Q: The target is the H/ACA RNA-protein complex protein Gar1 from Candidatus Marsarchaeota: MKKLGKVLHVSPVTKRLILRCSEQLLPKGYVVDATGFVVGKIDDVFGPVTRPYCAVKLARGIDPEKYVGSQLFVVDVAEKSKNLRKAY

The starting nanobody is: QVQLQESGGGLVQAGDSLRLSCAASGRISSDDAMGWFRQAPGKEREFVAASQWITVYADSVKGRFTISRNNAKNTVYLQMNSLKPEDTAVYYCVAKVRVPGSSRYYDTYEDYWGQGTQVTVSS

This is the structural model for those sequences.
């Protein structure tokens, strides 16, 4: 997993996590915390082209305030093997 | 409240395979996340793999390691193929467990760690 950035704050309007990132295009894949837990996806990149911000849309039920100040990471689209593992 | 017990570590040669297991007991459901971290001597603990609704791998192990899970036994496995000396570490099982009833708007999560199992890959 690749470092994305530390969460600066929560948007009061959209409830997205706001952090600085190096990507100027919408990255593919999922956003995870330091334990590898999937927390959401980047759904917007905005601000100055030389120093953009990323907005992270959280999965349902995750408290956005718990992640303020936390380091987040990006992973590529992972194998969707959860259903296949249930066949064991 | 959740207990994790790793097994399957050992000494192998480069290029060999090894399968780790981690059995969870206590209050854990099939929807809770389970995964693996590792720590080599003198290095920080690093993420290896996790399983929840999707599977996530560290770049250094992608294509060589496979995480799988038996939900009926609350057991997660790490199949480690094409092992390298750089994979030498203590491997820790980790679970992120949802704690119900803490808020009507949000879930609370707790992290649990196993004691670790040693994997040593000789060149």
């Amino acid at each position: 997993m690749k470092k994305l950035g530390k969460v600066l704050h929560v948007s009061p309007v959209t409830k997205r996590l706001i952090l600085r990132c190096s990507e100027q295009l919408l990255p593919k894949g999922y956003v995870v915390d330091a334990t590898g837990f999937v927390v959401g996806k980047i759904d917007d990149v905005f601000g100055p082209v030389t120093r953009p911000y990323c907005a992270v849309k959280l999965a349902r039920g995750i408290d956005p305030e718990k992640y303020v100040g936390s380091q987040l990471f990006v992973v590529d689209v992972a194998e969707k093997s959860k259903n296949l593992r249930k066949a064991y | 409240q959740v207990q994790l017990q790793e097994s399957g570590g050992g000494l192998v040669q480069a290029g060999d395979s090894l399968r780790l297991s981690c059995a969870a007991s206590g209050r854990i459901s099939s929807d809770d996340a389970m995964g693996w971290f590792r720590q080599a001597p003198g290095k920080e603990r690093e993420f290896v793999a996790a399983s929840q609704w999707i599977t996530v791998y560290a770049d250094s192990v992608k294509g060589r390691f496979t995480i799988s899970r038996n939900n009926a036994k609350n057991t997660v496995y790490l199949q480690m193929n094409s092992l390298k000396p750089e994979d030498t570490a203590v491997y820790y099982c980790v679970a992120k467990v949802r704690v119900p009833g803490s808020s009507r708007y949000y879930d609370t999560y707790e992290d649990y760690w196993g004691q670790g199992t040693q994997v040593t890959v000789s060149s």

A: All structures and binding changes here are computed predictions, unconfirmed by experiment.

Q: What does Y106P/T108L do? Binder Y106 rests against target I62, D63 and P64, while T108 has no stable contact.

A: Predicted affinity falls below that of the start, which remains the reference. No reliable pose emerges; losing the tyrosine's packing may contribute.

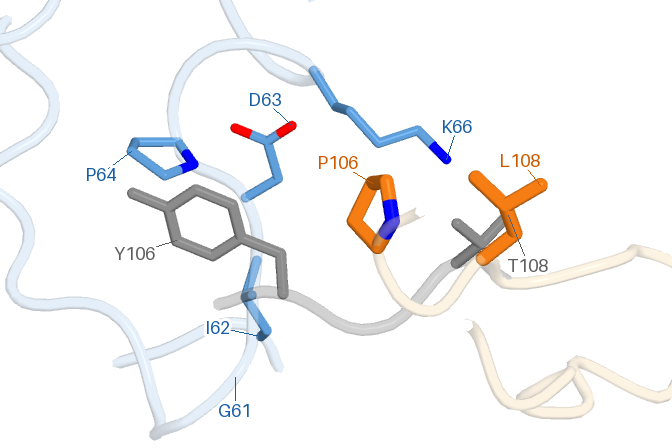
Y106P/T108L is overlaid on the earlier pose near target I62, D63 and P64, with old side chains gray, new ones orange and target residues blue. Dashes in these pictures mark polar contacts in a single prediction; the text follows the consensus of the predictions, so the two can differ.

Q: And Q52Y/Y106M, which replaces that tyrosine and a glutamine touching target F37?

A: This candidate ranks lower. Its placement is uncertain, so contacts cannot explain why.

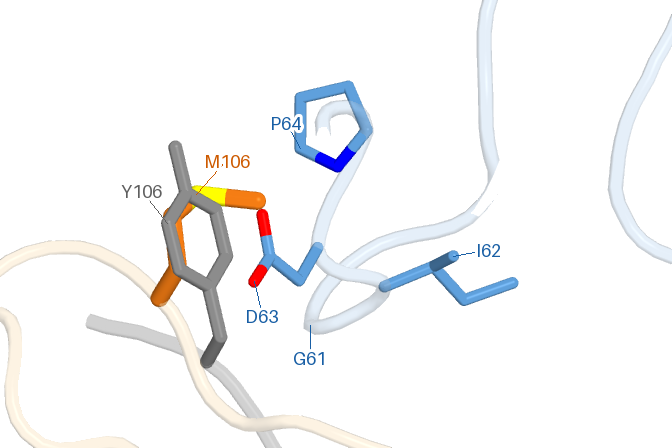
Y106M is shown beside target G61 through P64.

Q: Y106T/Y109K also replaces Y109, another partner of target F37. What happens?

A: It is expected to reduce affinity. The pose is unresolved, but removing both rings plausibly costs nonpolar contact.

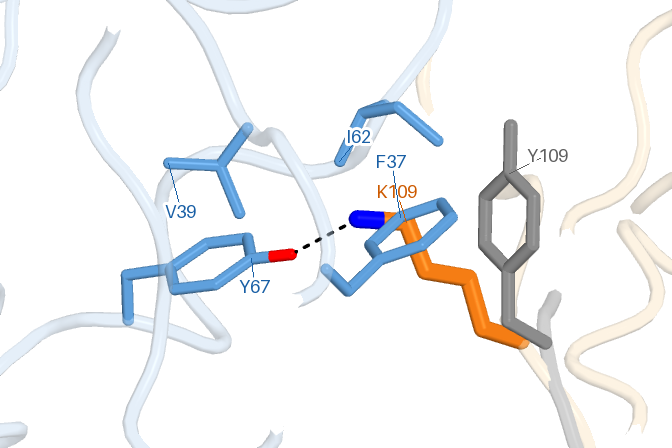
Y109K is shown with target F37, V39, I62 and Y67.

Q: In W53M/T55L, the tryptophan touches target V38 and the threonine shares a backbone hydrogen bond with target E79. How does it fare?

A: Predicted affinity rises sharply, making this the reference. L55 keeps the bond and packs against target E79 and S81, while M53 only grazes the target. Binder Q52 gains a hydrogen bond to target V38's backbone, as do binder Y57 and D59 to target M1's. The loop may settle better, though neither edit can be credited alone.

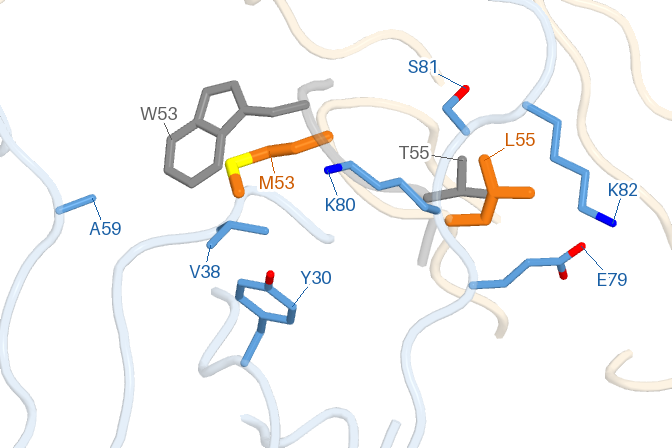
W53M/T55L is shown near target Y30, V38, E79 and S81.

Q: What about S51L/Y109G? The serine brushes target S81, and the tyrosine meets target F37.

A: It ranks far lower, without a dependable pose. Glycine may leave target F37 less covered, or leucine may crowd the loop.

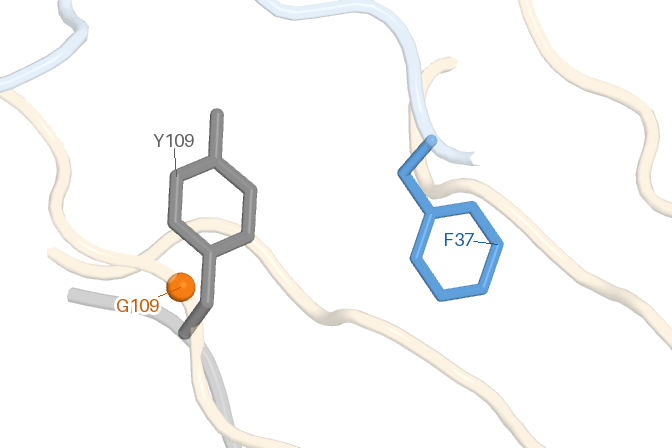
Y109G is shown beside target F37.

Q: And M53Y/Y106P? M53 skims target Y30, K80 and S81, and Y106 still covers target I62 through P64.

A: The pair is inferior by the score. Y53 reaches target V38, N83, L84 and A87 and hydrogen-bonds to S81, but P106 retains only target D63. Binder R98 also nears the like-charged target R60. These costs may outweigh the gains.

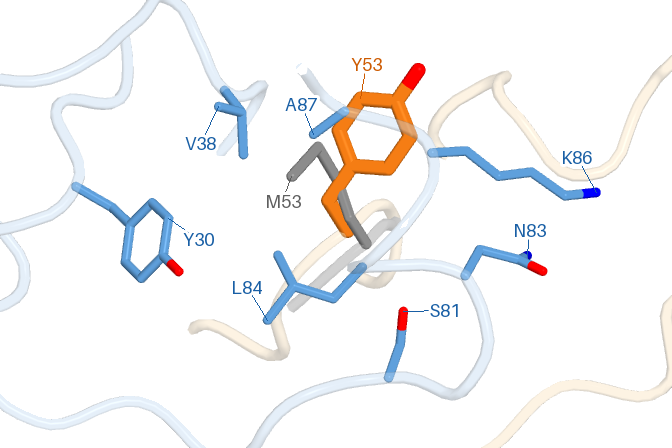
M53Y is shown among target V38, S81, N83, L84 and A87.

Q: What if those same residues become charged, in M53E/Y106K?

A: Predicted affinity falls steeply. E53 makes a backbone bond with target S81, but K106 finds no lasting partner. The pose shifts, shedding contacts with target G36 and M1, which probably contributes.

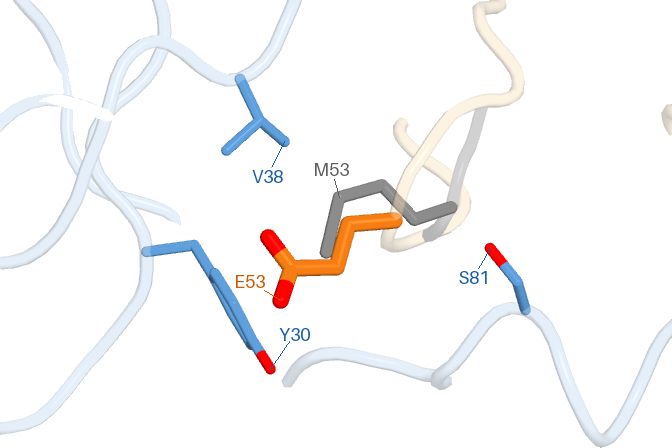
M53E is shown with target Y30, V38 and S81.

Q: Y106R/Y109S replaces the rings on target I62 through P64 and F37. What follows?

A: It is expected to reduce affinity greatly. No pose is trustworthy, though polar side chains may substitute poorly for aromatic packing.

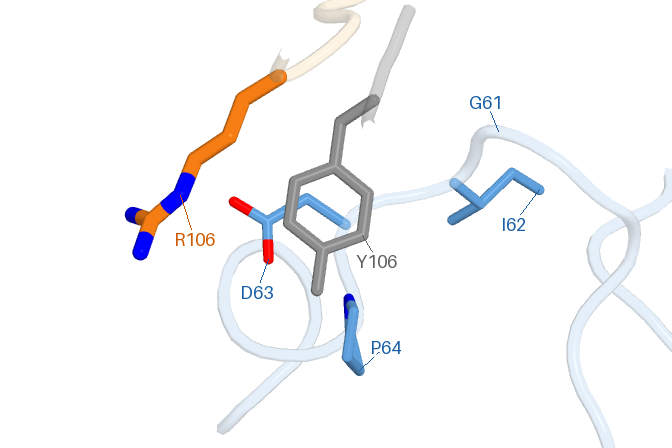
Y106R is shown near target G61 through P64.

Q: How about A50L/L55T? A50 sits against target G36, and L55 against target E79 and S81.

A: It ranks lower. L50 adds contact with target F37, but the pose shifts, T55 disengages and binder Y57 loses its bond to target M1. Either extra bulk at 50 or lost packing at 55 could be responsible.

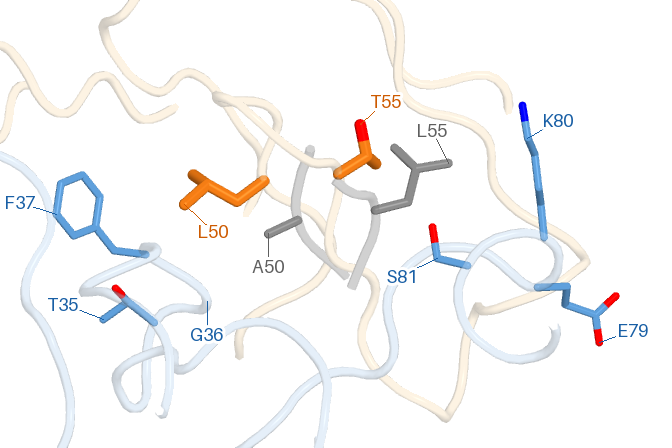
A50L/L55T is shown with target G36, F37, E79 and S81.

Q: D59L/D107P changes residues hydrogen-bonded to the backbones of target M1 and G61, respectively. The result?

A: It is far inferior by the score and cannot be placed reliably. Leucine's side chain cannot hydrogen-bond and proline lacks a backbone NH, so both links may suffer.

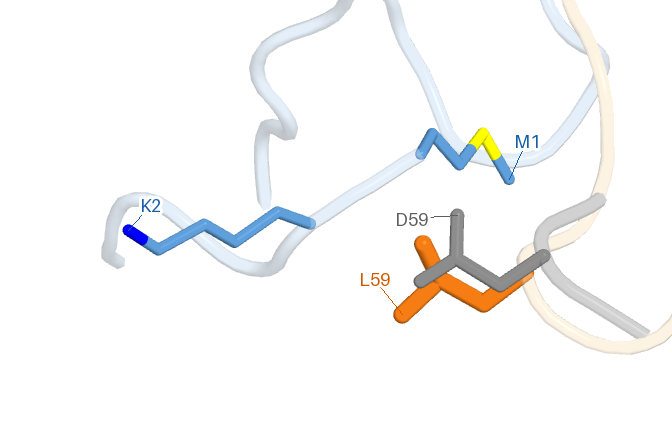
D59L is shown beside target M1 and K2.

Q: And S51L/D107E, at the light contact with target S81 and the bond to target G61?

A: Predicted affinity falls. E107 keeps the bond and adds packing there, but L51 has no stable contact and binder D59 loses its bond to target M1. Leucine may disturb its own loop.

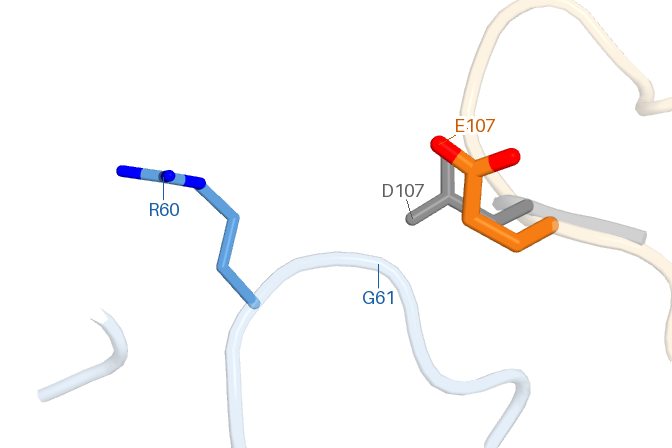
D107E is shown with target R60 and G61.

Q: What does S51A/Y106L do, changing that serine and the tyrosine over target I62 through P64?

A: This candidate ranks lower. A51 has no steady partner and L106 touches only target D63, although binder Y109 picks up target I62. Leucine seemingly cannot match the ring's coverage.

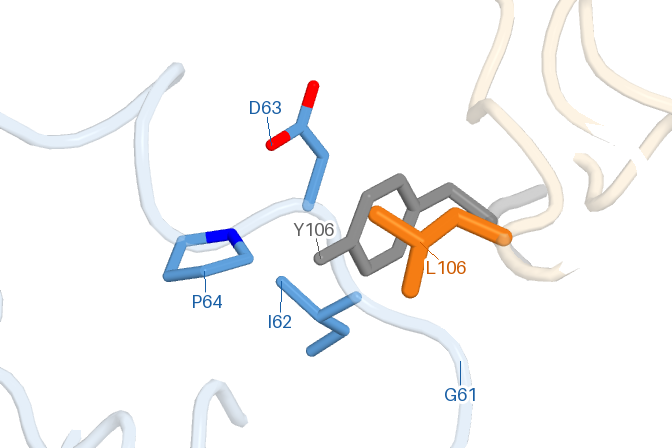
Y106L is shown beside target G61 through P64.

Q: In S30W/M53P, S30 has no regular target contact and M53 only glancing ones. How does it compare?

A: It ranks far lower, with an uncertain pose. Proline might distort the loop, but tryptophan's effect cannot be separated.

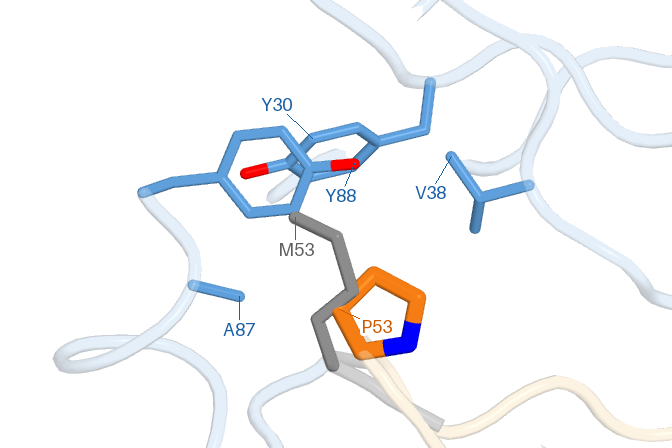
M53P is shown with target Y30, V38, A87 and Y88.

Q: What about S30R/L55M, pairing that free serine with the leucine on target E79 and S81?

A: It is expected to reduce affinity. R30 stays unengaged, while M55 merely brushes target K80. Losing the leucine's packing and backbone bond is the likely cost.

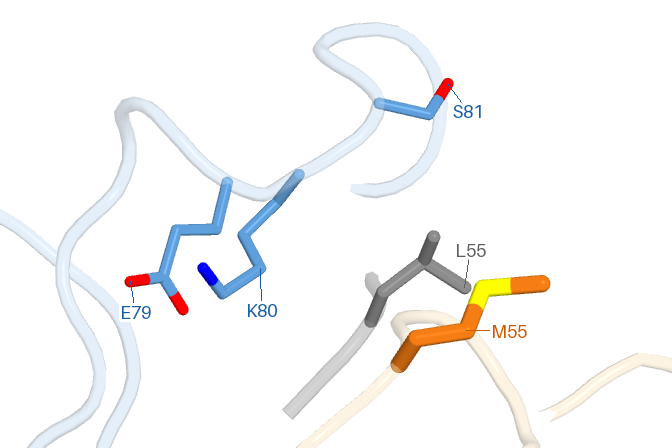
L55M is shown near target E79, K80 and S81.

Q: And I54L/V56I? I54 contacts target Y30, V38 and A78; V56 contacts target M1 and V75.

A: Predicted affinity falls sharply. L54 trades target A78 for K80, I56 loses target M1, and binder Q52 loses its bond to target V38. Both edits stay hydrophobic, suggesting that precise shape matters here.

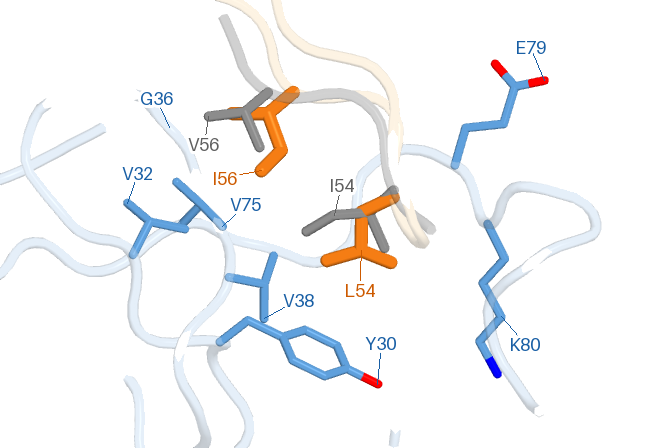
I54L/V56I is shown among target Y30, V38, V75 and K80.

Q: How does A33G/Q52H fare? A33 grazes target F37, while Q52 rests on it and bonds to target V38's backbone.

A: It is expected to enhance affinity greatly and becomes the reference. H52 keeps both interactions and adds packing on target V38, while G33 still grazes target F37. Binder M53 gains target L84, though binder D59 loses its bond. Histidine's flat, polar ring may suit this spot, perhaps with glycine making room, but neither edit is isolated.

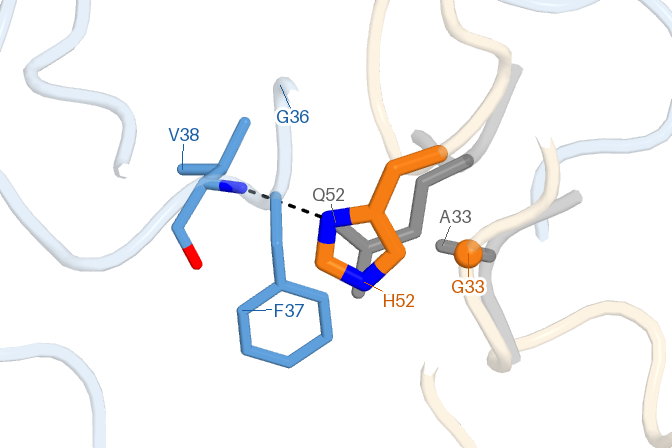
A33G/Q52H is shown with target G36, F37 and V38.

Q: What of D59E/D107Y? D59 now just skims target M1, and D107 bonds to target G61.

A: It is far inferior by the score. E59 loses that faint contact, while Y107 keeps the bond and adds packing. The contacts do not explain so large a drop.

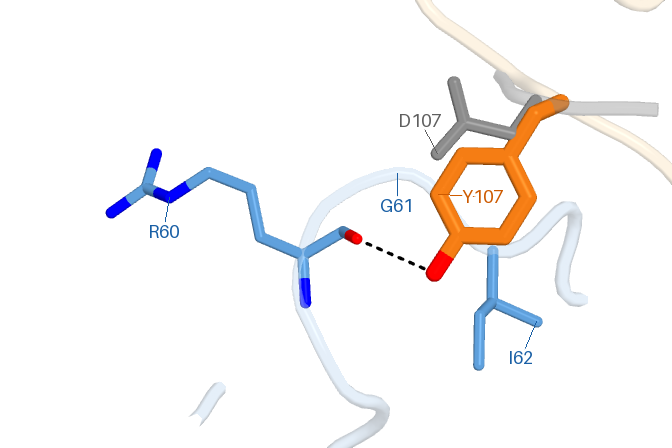
D107Y is shown beside target R60, G61 and I62.

Q: And G33V/D107P, at the glancing contact with target F37 and the same bond to target G61?

A: Predicted affinity falls. V33 packs against target F37 and P107 against target G61, but the backbone bond disappears, and binder F47 and A50 leave target G36. Those losses probably outweigh the new packing.

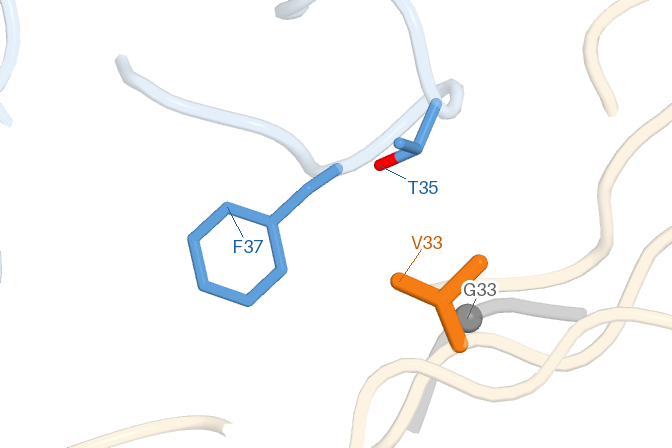
G33V is shown with target T35 and F37.

Q: Which design is best overall?

A: The one carrying A33G/Q52H/W53M/T55L ranks far higher than the start, with moderate confidence in its predicted interface: QVQLQESGGGLVQAGDSLRLSCAASGRISSDDGMGWFRQAPGKEREFVAASHMILVYADSVKGRFTISRNNAKNTVYLQMNSLKPEDTAVYYCVAKVRVPGSSRYYDTYEDYWGQGTQVTVSS

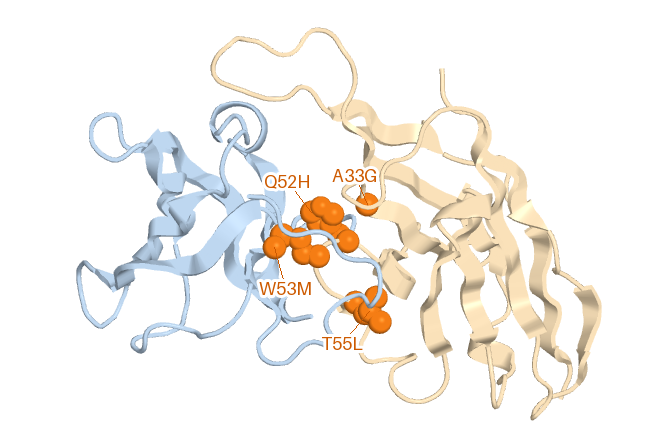
The final complex shows the target in pale blue, the binder in pale orange and the changed side chains as orange spheres.

Q: What does this target want from a binder?

A: The predictions favor close packing around target T35 through V38, supported by backbone hydrogen bonds. In the binder's CDR2, that means small A50, a hydrogen-bonding ring at H52 (paired with CDR1's G33), and hydrophobic M53, I54, L55 and V56, with the beta-branched shapes at 54 and 56 retained. The backbones of binder M53, L55 and Y57 pair with target S81, E79 and M1, while the binder's aromatic F37 and F47 cover target T35.

In CDR3, they favor aromatic Y106 over target I62 through P64, aromatic Y109 on target F37, and D107 bonded to target G61. Binder K96 forms a salt bridge with target D33, though no candidate tests it.

They disfavor replacing those tyrosines, proline at binder 53, 106 or 107, and leucine at 51. Every candidate carries paired edits, so these single-position preferences remain inferences.